# Nanobody design against ribosomal protein L24

The target was 50S ribosomal protein L24 from Sulfolobales.

Target sequence: MDKVKVVARLSNDLIKEYNIKRITVRKDDTVRVIRGDNFGFEGKVTQVYHDTGRIAIEGLTRKKSDGTPIYIRVHASKVEITKLNTNDPRRREIINRISSSKKGGSKER

Starting nanobody (VHH), numbered sequentially along the chain: EVQLVESGGGLVQAGESLRLSCAASGSVGDFEVQGWYRQPPGKQREGVAAIRGDLRKMYAESVKGRFAISKANAKNTVYLQMNSLRPEDTAVYYCKVLGPGQRYWGQGTQVTVSS

The predicted pose of the binder on its target:
């Protein structure tokens, strides 16, 4: 199965800071749920499901019928990123490249 | 073991205001998020407004500038001030709280906005 890019919008504060509206979600990003039954929940991304475009968020779980906790998988379109994980140098490079491109052509939506 | 009781719903004309309350009772613990959801007739339930333990607030785009969420200090009561109501705001409004191992829903209160 082909991978789906899992992209989420950034919070208004991050957009101001980085001049980036959307970016690929990574593990350990902090996200906030902006739609659905978990509206307002915020936490670190623990897993990215590239086949479905969904993510798991630390602490956001439900119980199966046998009581076992499982993550609620939230589609990336229902969240916004509130803190970027910049531990990976390649991600920092991508962020810098996108941010520099936006400065040169800032007529985005 | 937490019970949530919504109040303040009713029938109003478009343009009017309502204030919803959600009181938590029972074994009240720390909540990470307290919020309001609504289910319009024949549609899926949707988030409306949320307030975090650090008092940061979040609103659905459809209600920004019209609705305001607030929390009573030292009471586990959350309010939703709904101004400039429109017929599309008609729904059953639910209170929900999220915390470590805690997820509770209220029973809902009907808000009907007639044109």
């Amino acid at each position: 199965m082909d991978k789906v890019k899992v992209v989420a919008r950034l919070s208004n504060d991050l957009i101001k800071e980085y001049n980036i509206k959307r970016i690929t979600v990574r593990k350990d990003d902090t996200v906030r749920v902006i739609r659905g039954d978990n509206f307002g929940f915020e936490g670190k991304v623990t897993q990215v499901y590239h086949d479905t475009g969904r993510i798991a968020i630390e602490g956001l779980t439900r119980k199966k019928s046998d009581g076992t906790p499982i993550y609620i998988r939230v589609h990336a379109s229902k969240v916004e990123i509130t803190k970027l994980n910049t531990n990976d140098p390649r991600r920092r490079e991508i962020i810098n490249r996108i941010s520099s491109s936006k400065k040169g052509g800032s007529k985005e939506r | 073991e937490v019970q949530l009781v919504e109040s303040g719903g009713g029938l109003v004309q478009a343009g009017e205001s309502l204030r919803l309350s959600c009181a938590a009772s029972g074994s009240v613990g720390d909540f990470e998020v307290q919020g309001w959801y609504r289910q319009p007739p024949g549609k899926q339930r949707e988030g409306v407004a949320a307030i975090r333990g650090d008092l940061r607030k979040m609103y659905a785009e459809s209600v920004k500038g019209r609705f305001a969420i607030s929390k009573a200090n030292a009471k586990n009561t959350v309010y939703l001030q709904m101004n400039s109501l429109r017929p599309e705001d008609t729904a059953v409004y639910y209170c929900k709280v999220l915390g470590p191992g805690q997820r509770y829903w209220g029973q809902g209160t009907q808000v009907t906005v007639s044109s």

All structures and binding effects described here were computed, not measured.

## The CDR3 loop and the surface around target F41

Step 1 made P100G+G101A in the binder's CDR3, and predicted affinity rose over the starting design. Neither position had held a steady contact before. Afterwards, both formed backbone hydrogen bonds to target T61, and A101 also packed against target K63 and P69. Replacing proline frees a backbone NH and loosens the chain, which may have let the loop settle along the target strand, although neither change was tested alone. The pair was carried forward as the baseline, the best design so far.

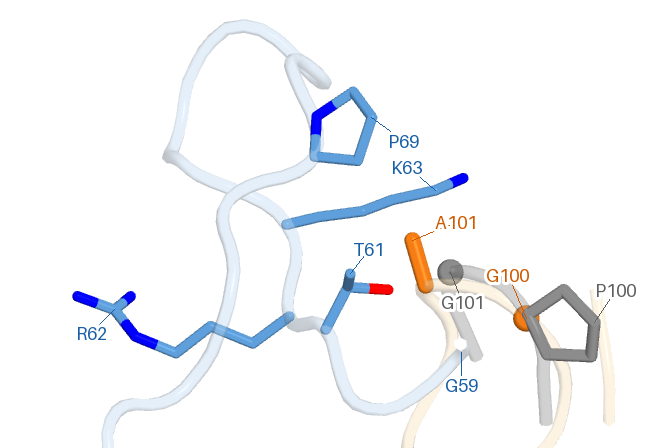
P100G+G101A near target T61, K63 and P69, with the old binder laid onto the new pose, old side chains in gray, new ones in orange and target residues in blue. Throughout, dashed lines are the polar contacts of just the one model drawn; the discussion ignores those that don't recur across predictions.

Step 2 tried E32Y+Y59T, for which the model indicated essentially unaltered binding. In CDR1, Y32 rested against target F41 as the glutamate had. In CDR2, T59 only grazed target F39, like the tyrosine before it. Putting an aromatic partner beside target F41 brought no evident benefit in this pairing, and the baseline stayed.

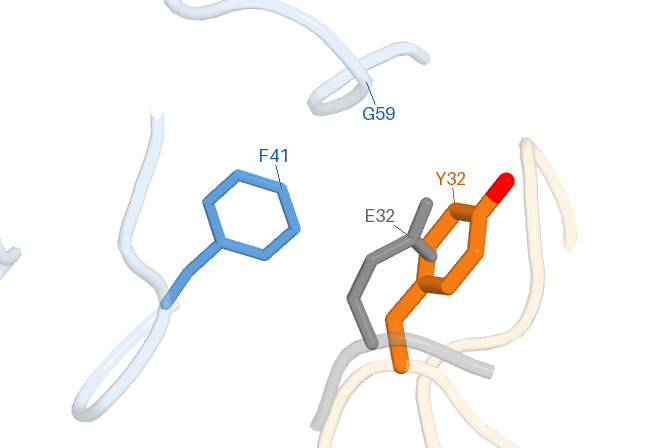
E32Y beside target F41 and G59.

In step 3, the V33A variant kept about the predicted binding strength of the baseline. The CDR1 valine had packed against target G40 and F41, whereas the shorter alanine just brushed G40. Binder Y37, in the framework, also lost its hydrogen bond to the backbone of target D37. These losses were apparently tolerated, but the change was not adopted.

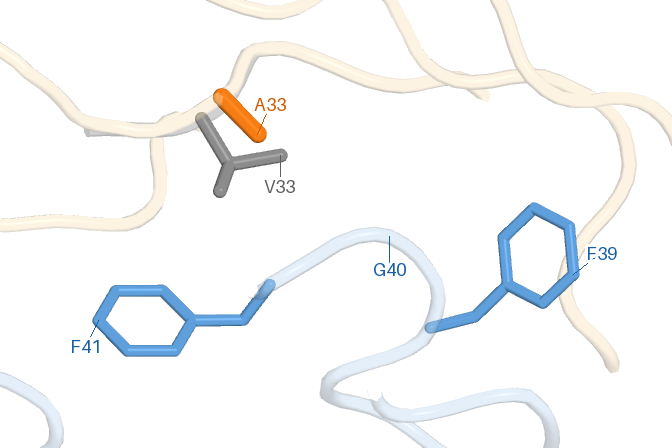
V33A next to target F39, G40 and F41.

Step 4 introduced L98K in CDR3, and affinity was estimated to be lower than the baseline's. The lysine preserved the leucine's contact with target F41 and also reached target L60, while binder E32 lost its packing on target F41. A charged group is costly to remove from water, which may have made lysine a poor partner for these hydrophobic residues. Leucine was retained.

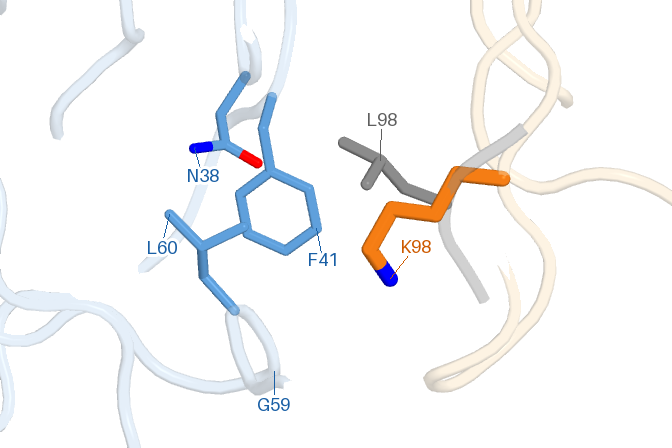
L98K among target N38, F41, G59 and L60.

Step 5 tested A101D, whose predicted interface was about as good as the baseline's. The CDR3 aspartate still lay against target K63, but lacked the alanine's backbone hydrogen bond to target T61 and its contact with target P69. Attraction to the nearby lysine might have compensated, though no salt bridge appeared. Alanine stayed.

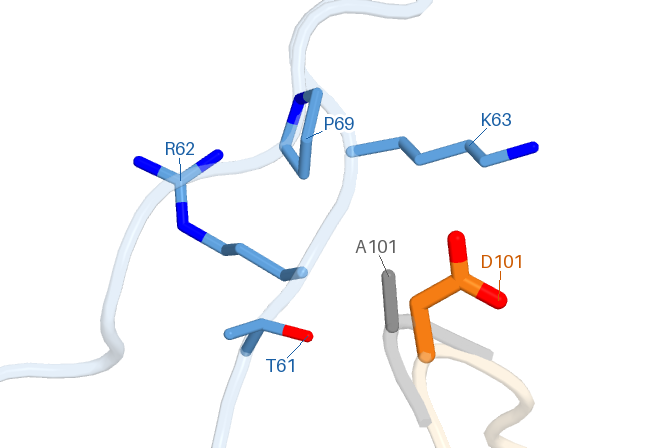
A101D near target T61, R62, K63 and P69.

After L98I in step 6, the binder showed a gain in predicted affinity over the baseline. Isoleucine packed against target F41 just as leucine had, so the contacts alone did not explain the gain. It is similarly hydrophobic but branches closer to the backbone, and may have fitted the ring better or steadied the base of CDR3. L98I joined the baseline.

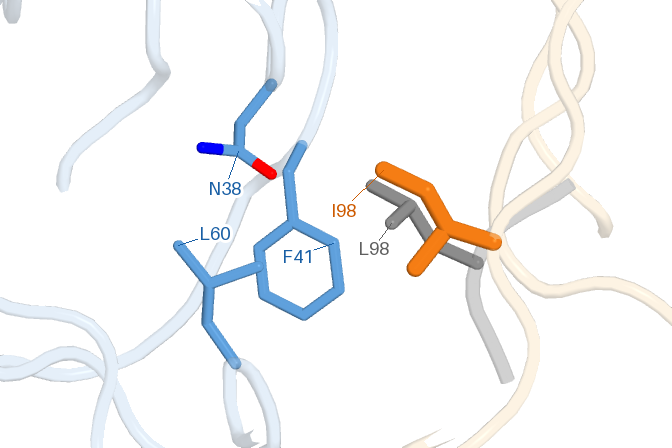
L98I beside target N38, F41 and L60.

## Charged binder positions near target E42, F41 and T61

Step 7 combined V33I+R52K, and the model indicated severely impaired binding. I33 in CDR1 kept the valine's contacts with target G40 and F41. In CDR2, R52 had both packed against target E42 and formed a salt bridge with it, while K52 kept only the bridge. Binder Y37 lost its hydrogen bond to the backbone of target D37, though that loss had been tolerated in step 3. The missing arginine packing or the extra bulk at position 33 could have been responsible, and the two were not separated. Both changes were dropped.

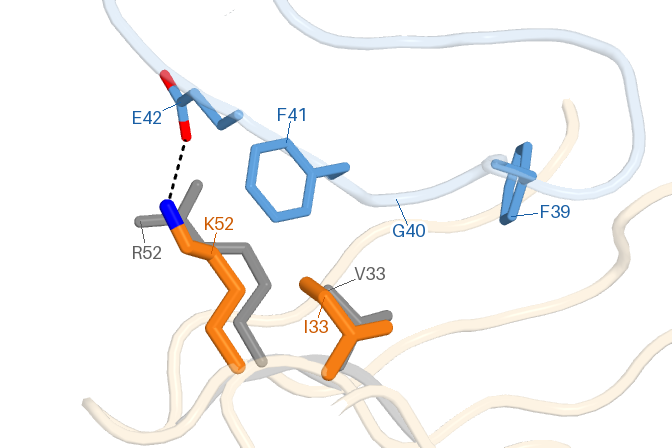
V33I+R52K facing target F39, G40, F41 and E42.

In step 8, the modelled interaction of the E32W+G100R variant lost strength against the baseline. W32 retained the contact with target F41 and added one with target G59. R100 made a backbone hydrogen bond to target T61, whereas G100 by then only skimmed target G59 and T61. Meanwhile, binder A101 stopped packing against target R62. The two large side chains may have disturbed the seating of the loops, but neither could be singled out, and neither was kept.

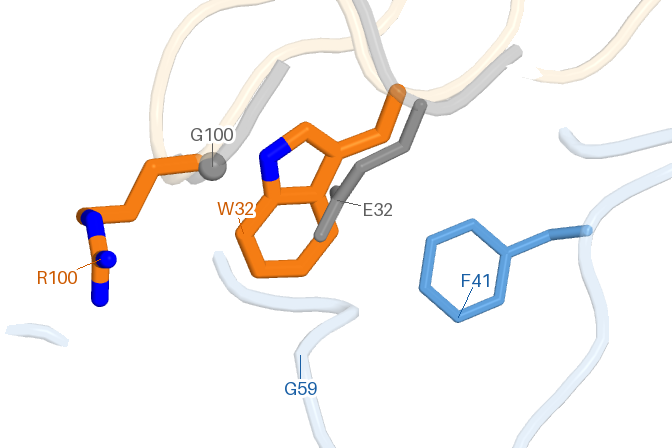
E32W+G100R with target F41 and G59.

Step 9 made R103S in CDR3, and estimated affinity was higher than the baseline's. The arginine had hydrogen-bonded to the backbone of target T61 and leaned on target I72. Serine made no lasting contact, and binder A101 also lost its packing on target R62, but binder K96 gained a hydrogen bond to target N38. Removing a long, positive side chain may have let the loop reseat, or eased repulsion from target R62 and K63. R103S entered the baseline, showing that a residue could touch the target and still be worth replacing.

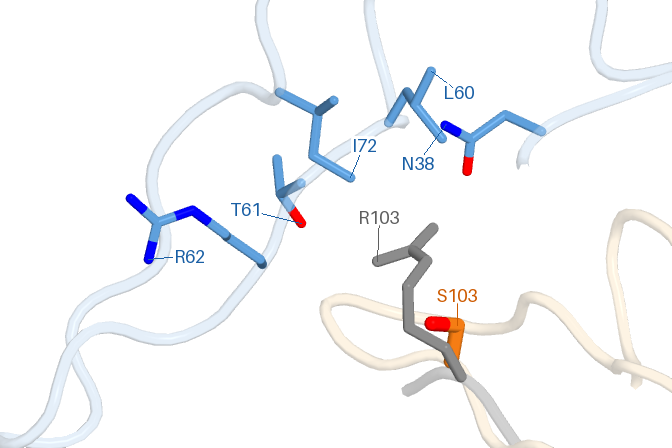
R103S with target N38, T61, R62 and I72.

## The CDR2 face over target F39, and the CDR3 tip

Step 10 tried M58Y in CDR2, giving a predicted interface on a par with the baseline. Methionine had packed against target R32, I34, F39 and G40. Tyrosine held on to R32 and F39, gave up the other two, and added a hydrogen bond to target E42. The polar gain plausibly balanced the lost packing, and methionine remained.

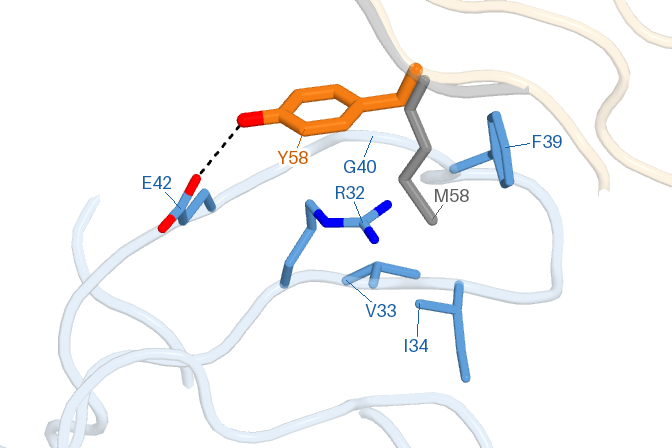
M58Y among target R32, I34, F39, G40 and E42.

After M58I in step 11, the binder showed a large loss in predicted affinity relative to the baseline. Isoleucine still touched target R32, F39 and G40 but no longer reached target I34. Tyrosine had also lost that contact without a net penalty, so it was unlikely to be the whole explanation. Isoleucine offered no compensating hydrogen bond, and its branched shape may have fitted poorly where flexible methionine lay. The change was discarded.

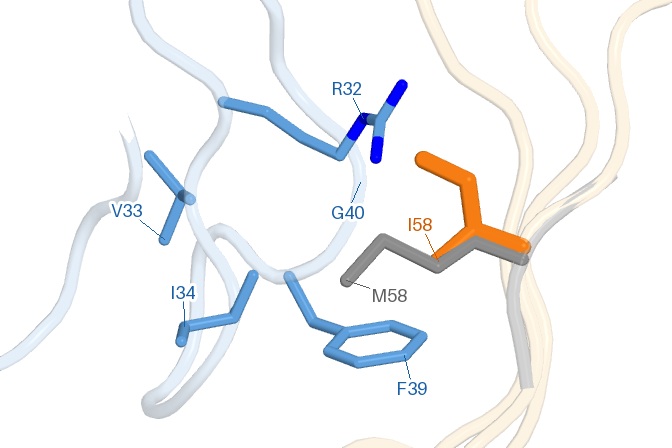
M58I facing target R32, I34, F39 and G40.

Step 12 placed A101L in CDR3, and modelled binding was about unaltered. In this baseline, A101 made only glancing contact with target T61, R62 and K63. Leucine formed a backbone hydrogen bond to target T61 and rested on target P69. As with aspartate in step 5, the contacts shifted to little effect, suggesting a permissive position. The baseline did not change.

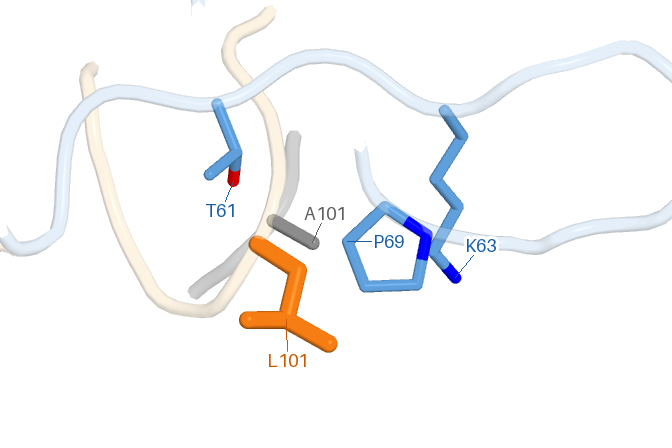
A101L near target T61, K63 and P69.

In step 13, the A50G variant's predicted interaction was weaker than the baseline's. The methyl group of this CDR2 alanine had packed against target F39, and glycine scarcely reached the ring. That small hydrophobic contact seemed to matter, although glycine may also have loosened the binder's strand. Alanine was kept.

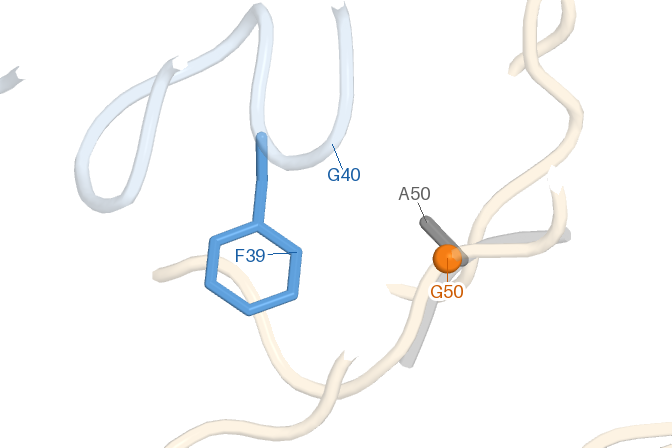
A50G opposite target F39 and G40.

Step 14 introduced R52W, with affinity estimated to be far lower than the baseline's. Tryptophan packed against target F41 and E42 but could not replace the arginine's salt bridge to E42. Binder Y37 again lost its hydrogen bond to the backbone of target D37. Together with step 7, this suggested that the site suited arginine's combination of positive charge and packing, so R52 stayed.

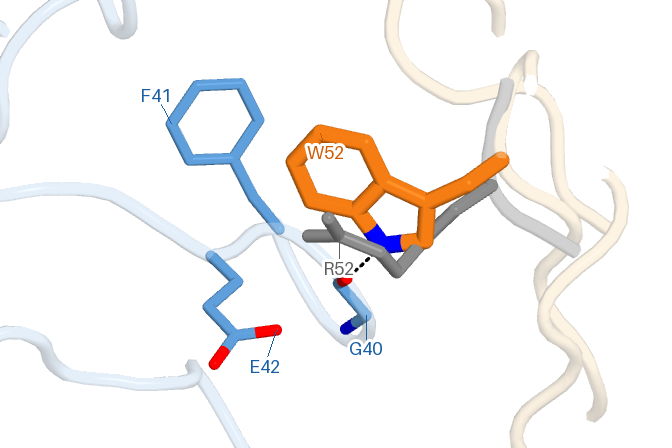
R52W beside target G40, F41 and E42.

Step 15 tested A50M, and the predicted interface was far worse than the baseline's. Alanine had sat against target F39, but the methionine variant could not be placed on the target with confidence, leaving its contacts unknown. A long side chain may simply have had no room. Read alongside A50G, the result pointed to a space about the size of a methyl group, and the change was rejected.

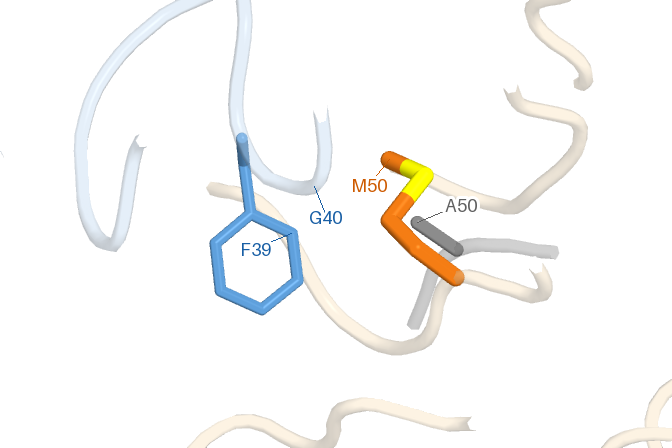
A50M with target F39 and G40.

After G100F in step 16, predicted affinity was level with the baseline. G100 had no stable target contact by this stage, and phenylalanine only brushed target G59 and T61. The ring probably found little surface to bury at this edge of CDR3. Glycine remained.

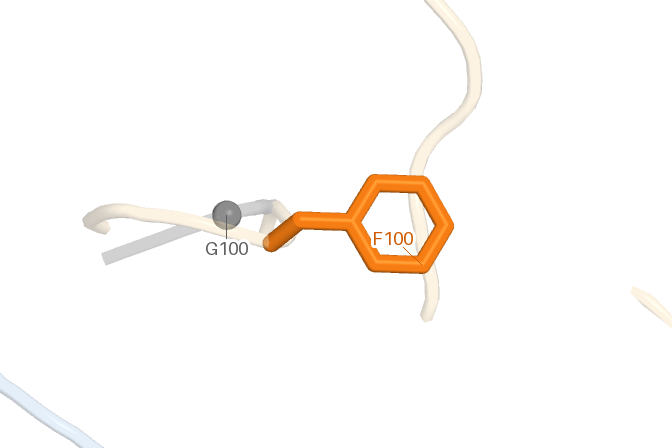
G100F, with no target residue close enough to be drawn.

## The whole interface

The best design was the baseline set in step 9, carrying L98I+P100G+G101A+R103S. It was predicted to bind far better than the starting nanobody, with moderate confidence in the modelled interface.

Final sequence: EVQLVESGGGLVQAGESLRLSCAASGSVGDFEVQGWYRQPPGKQREGVAAIRGDLRKMYAESVKGRFAISKANAKNTVYLQMNSLRPEDTAVYYCKVIGGAQSYWGQGTQVTVSS

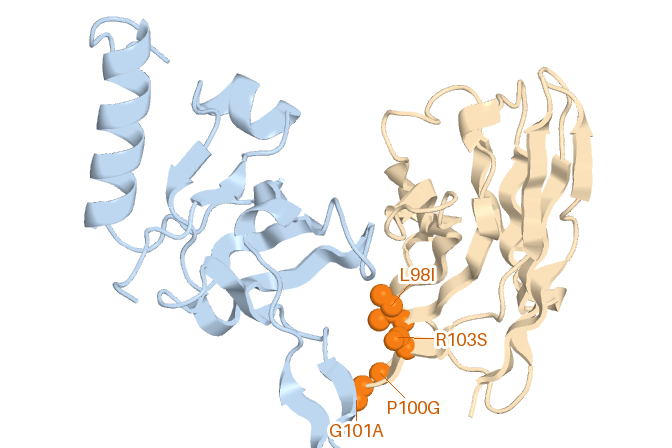
The whole final complex, with the target in pale blue, the binder in pale orange and the side chains that differ from the start as orange spheres.

The predictions favored a binder that covered the target stretch from D37 to E42. In the framework, Y37 packed against target D37 and F39 and hydrogen-bonded to their backbones, R45 formed a salt bridge with target D37, and W105 lay against the same residue. Binder K96 hydrogen-bonded to target N38 and the D37 backbone, while binder R56 bridged to target E42 despite lying near the like charge of target R32. None of these positions was varied, so their importance was inferred from contacts alone.

Among the tested positions, CDR2 was the least forgiving. The predictions favored a small alanine at 50 against target F39, arginine at 52 against target E42, and flexible methionine at 58, with tyrosine a comparable alternative. Beside target F41, they preferred hydrophobic isoleucine at binder position 98 and accepted valine or alanine at 33. Further along CDR3, they favored G100 with A101 over the original pair, tolerated some larger replacements there, and preferred a small, neutral serine to arginine at 103.

The choices predicted to weaken binding were glycine or methionine at 50, tryptophan at 52, isoleucine at 58, lysine at 98, and the pairs V33I+R52K and E32W+G100R. Overall, the predictions favored preserving the close fit of CDR2 and refining CDR3 without adding bulk or charge.